The target is the protein component of ribonuclease P from Blochmannia, part of the enzyme that trims the 5′ leader from precursor tRNAs. Its site is a hydrophobic patch where a helix meets a β-sheet, bordered by polar and positively charged side chains.

Target sequence: MNRKFLPKRARLLNLNEFIFVFQKPERVKTTGITLFSRSNRLGYPRIGLAISKKYVKYAHERNRIKRHIRETFRTCQHNLLAKDFVLTIRSKEIIYYKNKTLIQELEKLWYHHLC

The starting design is a helical minibinder of 88 residues: DDDEIAELLIGVSMRLLDRVEREGTDEARQRLVAILKEIYELASSRPPEAMQRLARFARDLVRALEAYPGQPIAIIREAKVRLRELQQ

Co-folded model of the target and the binder:
């Protein structure tokens, strides 16, 4: 079984889980993306997405960006530190990135948090 | 910074209010109150005006929901109007 799978338990879905991160966040920023993180005690990483209509107006663009975030996270999850992550978009310009460029920017963020 | 966090929490709070309004159960109302208290505790001690506005919003909504437990939908609808105003 070599397929990297992102189980539902690896997602931050509830607002209290986002609050946990925001109480004592570490921040890493790249072009148009802010990644919040906080160490957890689970032994594995989790990812929550907070993509605002303010920066990404259309649902299909938000869904495209979410898909790429989840794919890049899923691919590297076994190498990431055991942290809860919240990823947000802070620039309207990121919707104009080609998929390859978006994936590369996301991979730079994950690279900061490898074990 | 805390301005980013306040903005994100406002957006997620809007979705929470929508969900509680649709469910309409006392359990959903109680979960909303508990989460709003957590938001208040996070926001109330942080200096940025956006955090202070969020803290006051959370406090006022908790007070209204606890004072008028038989009218949660009307209170939530008014809260959503106020919450949209915080997004500017």

Every structure and every effect on binding described here is computed, and none has been measured.

In the starting design, I5, L8, L9 and V12 on the binder's first helix, with I35 and L42 on its second, cover a surface that includes target L15, I19, F22 and F36. Polar contacts flank this center. Binder E4 and E7 form salt bridges with target R90, and E7 also pairs with target K54. Binder R46, in the loop after the second helix, hydrogen bonds to the target's backbone.

Trial 1 combines L to F at position 9, in the first helix, with R to W at position 46, in the loop. The pair is expected to hurt badly. Beforehand, L9 rests against target F22, and R46 hydrogen bonds to the backbone of target F22 and Q23. Afterward, the binder cannot be placed reliably, so there are no new contacts to read. Phenylalanine may crowd F22, and tryptophan is a poor substitute for arginine's flexible hydrogen bond donor, but the two effects cannot be separated. Neither edit is kept.

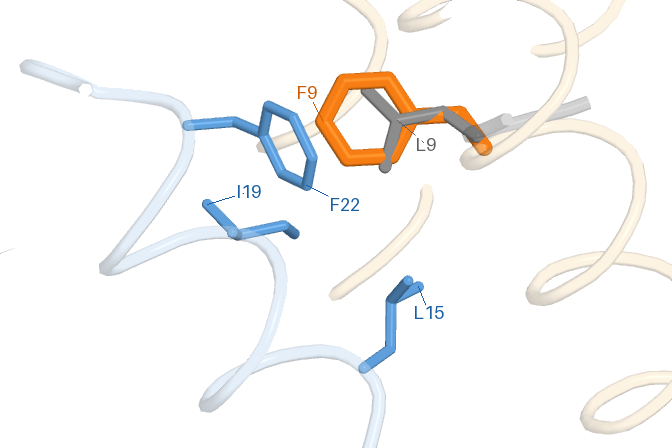
L to F at position 9 beside target L15, I19 and F22, with the old side chain in gray, the new one in orange and target residues in blue. Here and below, any dashes link polar atoms that lie close in one sampled model; the text counts only contacts that most of the models share.

Trial 2 makes two edits, E to Q at position 7 in the first helix and E to S at position 38 in the second, and little change is expected. E7 forms salt bridges with target K54 and R90, whereas neutral Q7 finds no lasting partner. Position 38 only grazes target N16 and I19 with either side chain. The hydrogen bond from the backbone of binder D1 to target R27 also disappears. Exposed salt bridges often contribute little because water competes for both charges, which may be the case here. The starting design stays.

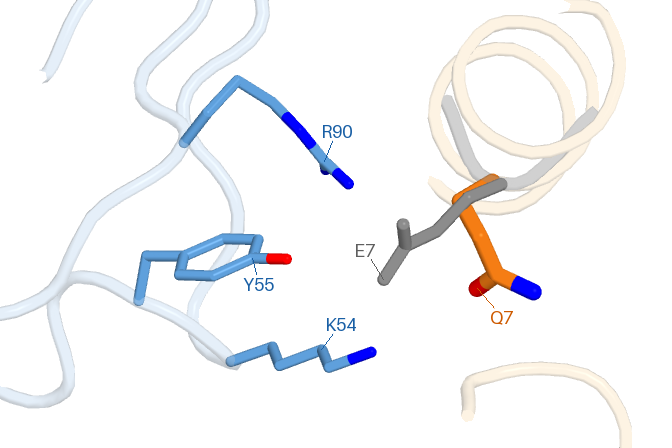
E to Q at position 7, with target K54, Y55 and R90.

In trial 3, S to G at position 44 and R to M at position 46 are together expected to hurt. S44, late in the second helix, has no regular contact with the target, while R46 bonds to the backbone of target F22 and Q23. The variant's position on the target is uncertain. Methionine cannot donate those hydrogen bonds, and glycine tends to loosen a helix, so either edit could be responsible. Both are dropped.

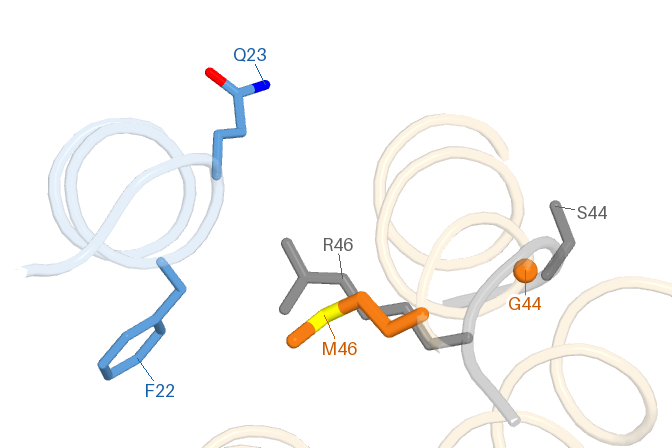
R to M at position 46 and S to G at position 44, with target F22 and Q23.

Trial 4, L to S at position 8 in the first helix, is expected to be about neutral. L8 touches target F22, F36 and T88, and the small, polar serine retains only F22. Elsewhere, binder V12 gains contact with target F18 and binder I39 with target L15, while the backbone bond from binder D1 to target R27 is lost. One reading is that a smaller residue lets the helices settle differently, offsetting the hydrophobic surface it gives up. The edit is not carried forward.

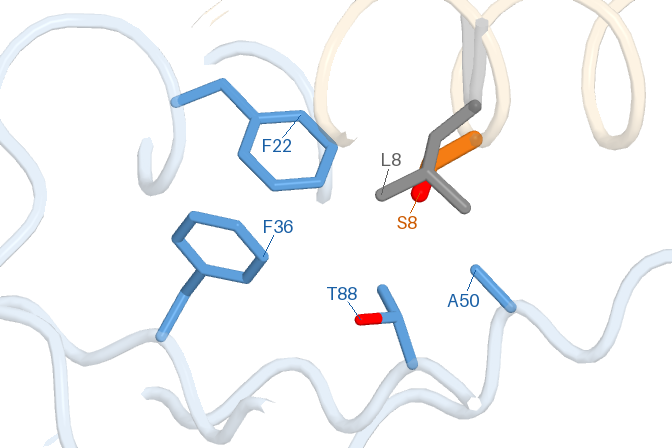
L to S at position 8, among target F22, F36, A50 and T88.

Trial 5 pairs E to D at position 4, early in the first helix, with R to Q at position 46. This combination is expected to hurt. E4 hydrogen bonds to target T34, lies against F36 and R90, and forms a salt bridge with R90; R46 reaches the target's backbone. No dependable arrangement emerges for the variant. Both replacements are shorter and might fall short of their partners, although the trial cannot show which matters more. Neither is retained.

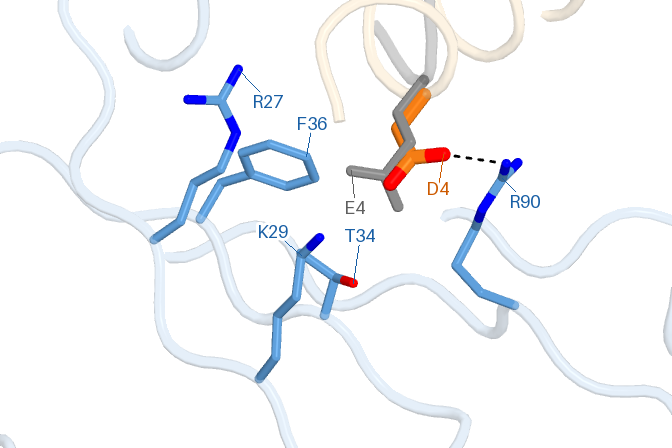
E to D at position 4, with target R27, K29, T34, F36 and R90.

Trial 6 changes R to V at position 15 in the first helix, with no appreciable effect expected. The arginine only brushes target I51, and the valine makes no persistent contact. Little is lost or gained at the interface, and the best design so far is unchanged.

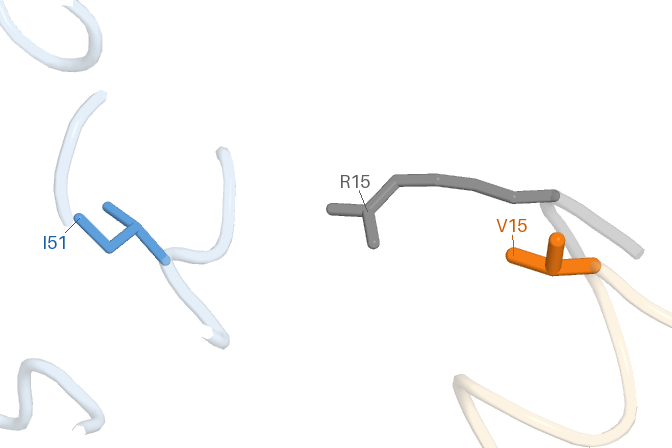
R to V at position 15, near target I51.

Trial 7 is E to R at position 4, which is expected to hurt severely. The glutamate engages target T34, F36 and R90, but with arginine the binder has no well-defined placement. The likely cause is that a long, positive side chain now faces target R90, in a neighborhood that also holds target R27 and K29, so attraction turns into repulsion. The edit is discarded.

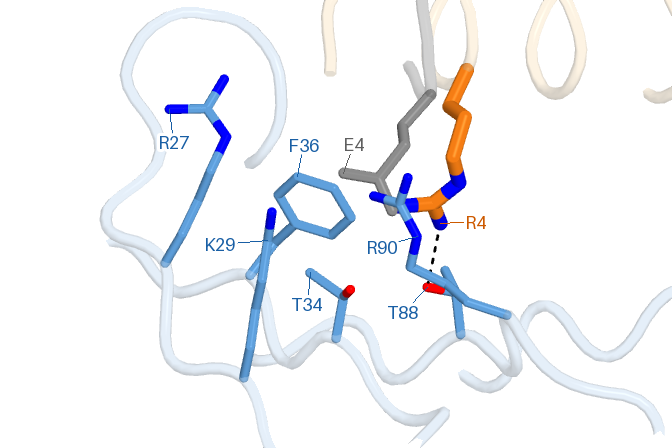
E to R at position 4, with target R27, K29, T34, F36, T88 and R90.

Trial 8 changes P to A at position 72, in the fourth helix, and is expected to make no real difference. Neither residue engages the target, so the edit has no direct way to alter the interface. The proline stays.

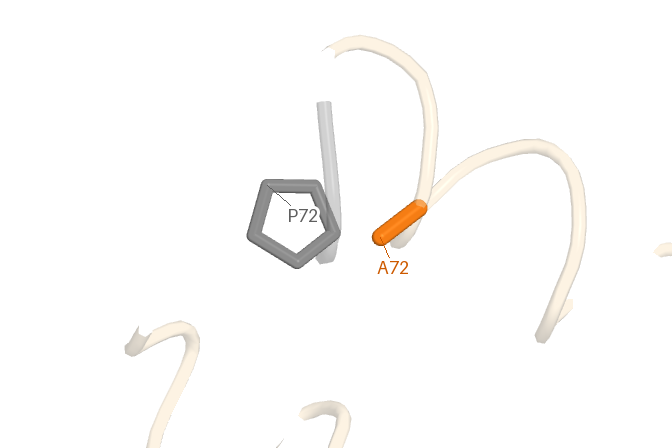
P to A at position 72, with no target residue close enough to be drawn.

Trial 9, L to V at position 8, is expected to help greatly. Where leucine touches target F22, F36 and T88, valine touches F18, F22 and A50. As with serine, binder V12 gains target F18 and binder I39 gains target L15. Comparing the three residues suggests that both size and polarity count. Leucine may be too long to let its neighbors settle, and serine makes room but offers little nonpolar surface. Valine makes room and remains hydrophobic. The V8 variant becomes the best design so far.

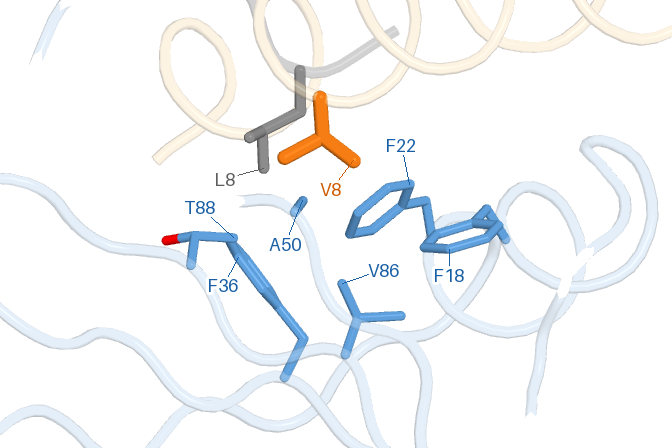
L to V at position 8, among target F18, F22, F36, A50, V86 and T88.

Trial 10 changes I to M at position 5 in the first helix, and predicted binding stays about level. Both side chains lie against target F22 and F36. These aromatic rings seem to accept a branched or a flexible hydrophobic partner equally well. I5 remains.

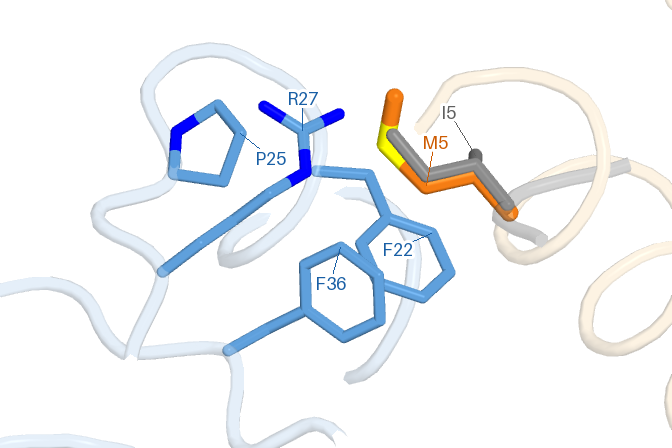
I to M at position 5, with target F22, P25, R27 and F36.

In trial 11, I to L at position 39 in the second helix is expected to help by a wide margin. I39 contacts target L15 and I19, whereas L39 contacts only I19, so the gains appear elsewhere. Binder R19 now hydrogen bonds to target N14, binder I35 meets target N16, and binder L42 regains the contact with target I19 seen in the starting design. Leucine is the same size as isoleucine but branches farther from the backbone and favors helices more, which may seat the binder better. An edit can lose a contact of its own and still improve the modelled interface. L39 joins V8 in the best design so far.

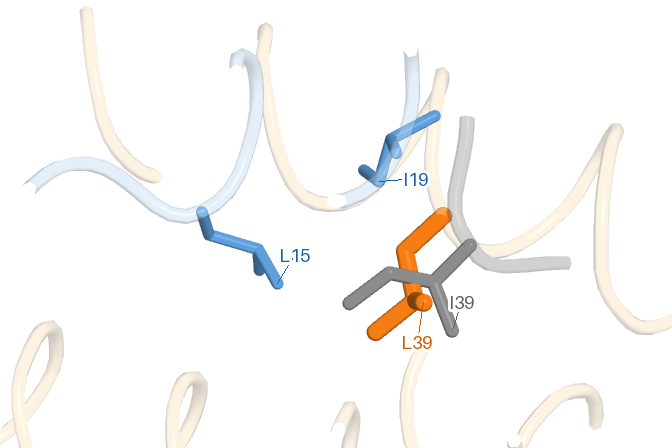
I to L at position 39, beside target L15 and I19.

Trial 12, E to H at position 38, is expected neither to help nor to hurt. Like glutamate, histidine only skims target N16 and I19, as befits a position at the rim. The hydrogen bond from binder R19 to target N14 is lost without evident cost, suggesting that it does not by itself explain the previous gain. E38 is retained.

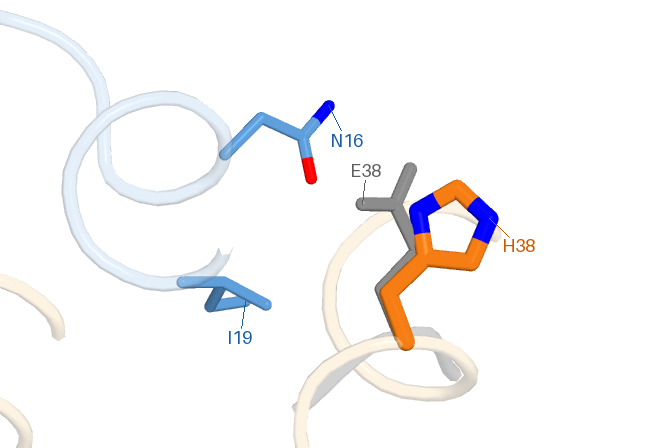
E to H at position 38, near target N16 and I19.

Trial 13 makes two edits in the first helix, E to I at position 4 and L to Y at position 16. Together they are expected to help. In the best design so far, E4 has salt bridges with target K29 and R90 and a hydrogen bond to T34. I4 gives these up but still lies against target F36 and R90, plausibly using the ring and the arginine's hydrocarbon stem as a nonpolar surface. Y16 keeps leucine's contact with target L15 and extends to N14, and binder D1 comes to rest against target R27. Neither edit can take the credit alone, but position 4 evidently need not be acidic. Both are carried forward.

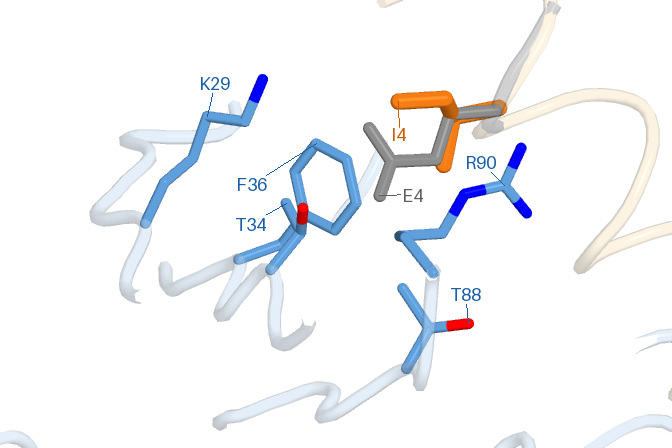
E to I at position 4, with target K29, T34, F36, T88 and R90.

Trial 14 changes D to S at position 1, at the binder's N-terminus, and the expected effect is negligible. D1 touches target R27 and F36 and forms a salt bridge with R27. Serine merely leans on R27. A charge pair at a mobile chain end may be worth little. The edit is not adopted.

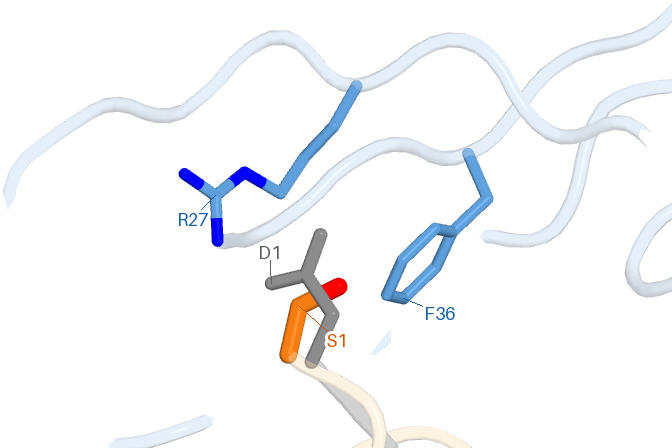
D to S at position 1, beside target R27 and F36.

With E to D at position 7, trial 15 is expected to leave binding much as it is. The shorter acid keeps the salt bridge with target R90 and loses the one with K54. This agrees with trial 2, where a variant lacking the charge altogether is also tolerated. E7 stays.

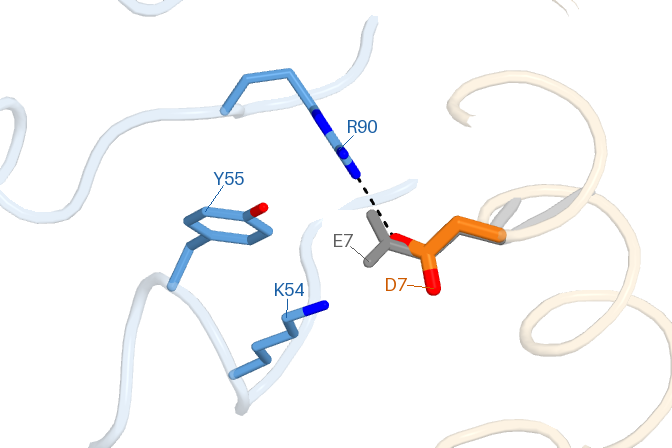
E to D at position 7, with target K54, Y55 and R90.

Trial 16 changes D to L at position 1, with no meaningful shift expected. Leucine preserves the contacts with target R27 and F36 but cannot form the salt bridge. Acidic, small polar and hydrophobic residues thus fare alike here, suggesting that the terminus contributes little. D1 is kept.

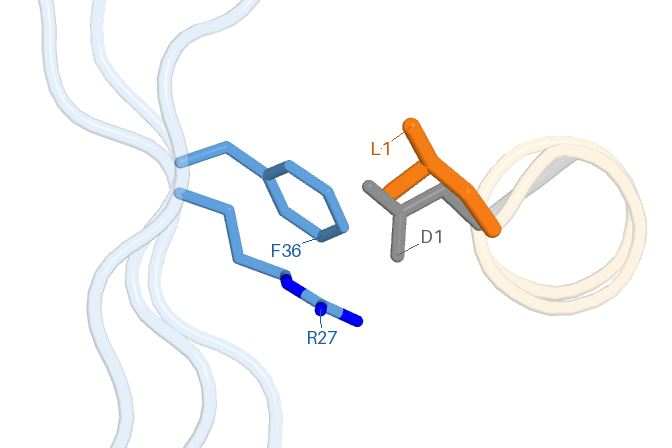
D to L at position 1, beside target R27 and F36.

Trial 17, R to W at position 15, is expected to come out about even. In the best design so far, R15 hydrogen bonds to the backbone of target L49. Tryptophan instead lies against target L13. The two contacts may be of similar value, or both may be minor, as the earlier tolerance of valine would suggest. The edit is set aside.

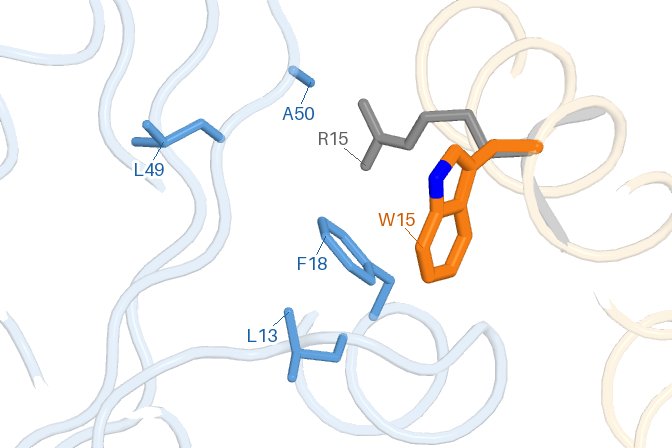
R to W at position 15, with target L13, F18, L49 and A50.

The best design overall comes from trial 13 and is predicted to bind far better than the start, with a confidently modelled interface. It carries E to I at position 4, L to V at position 8, L to Y at position 16 and I to L at position 39.

Final sequence: DDDIIAEVLIGVSMRYLDRVEREGTDEARQRLVAILKELYELASSRPPEAMQRLARFARDLVRALEAYPGQPIAIIREAKVRLRELQQ

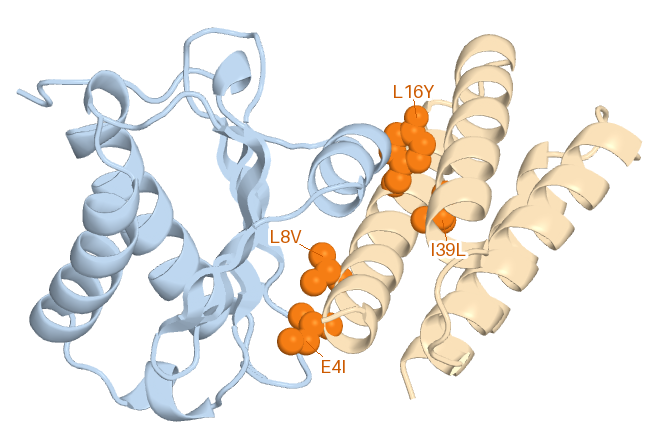
The whole final complex, with the target in pale blue, the binder in pale orange and the side chains that differ from the start as orange spheres.

For this target, the predictions favor two helices whose hydrophobic faces fit closely over target L15, F18, I19, F22 and F36. The clearest preferences on the binder are a compact nonpolar side chain at position 8, where valine beats leucine and serine, and leucine over isoleucine at position 39. Hydrophobic residues at binder positions 5, 9, 12, 35 and 42 complete the center, and I4 and Y16 are favored as a pair. Binder positions 1, 7, 15 and 38 tolerate the replacements tried, so their polar contacts appear secondary.

The predictions argue against arginine at binder position 4, beside the target's basic residues. They also favor keeping binder R46 to bond with the target's backbone at F22: every variant that replaces it is expected to bind worse, although each carries a second edit that may share the blame.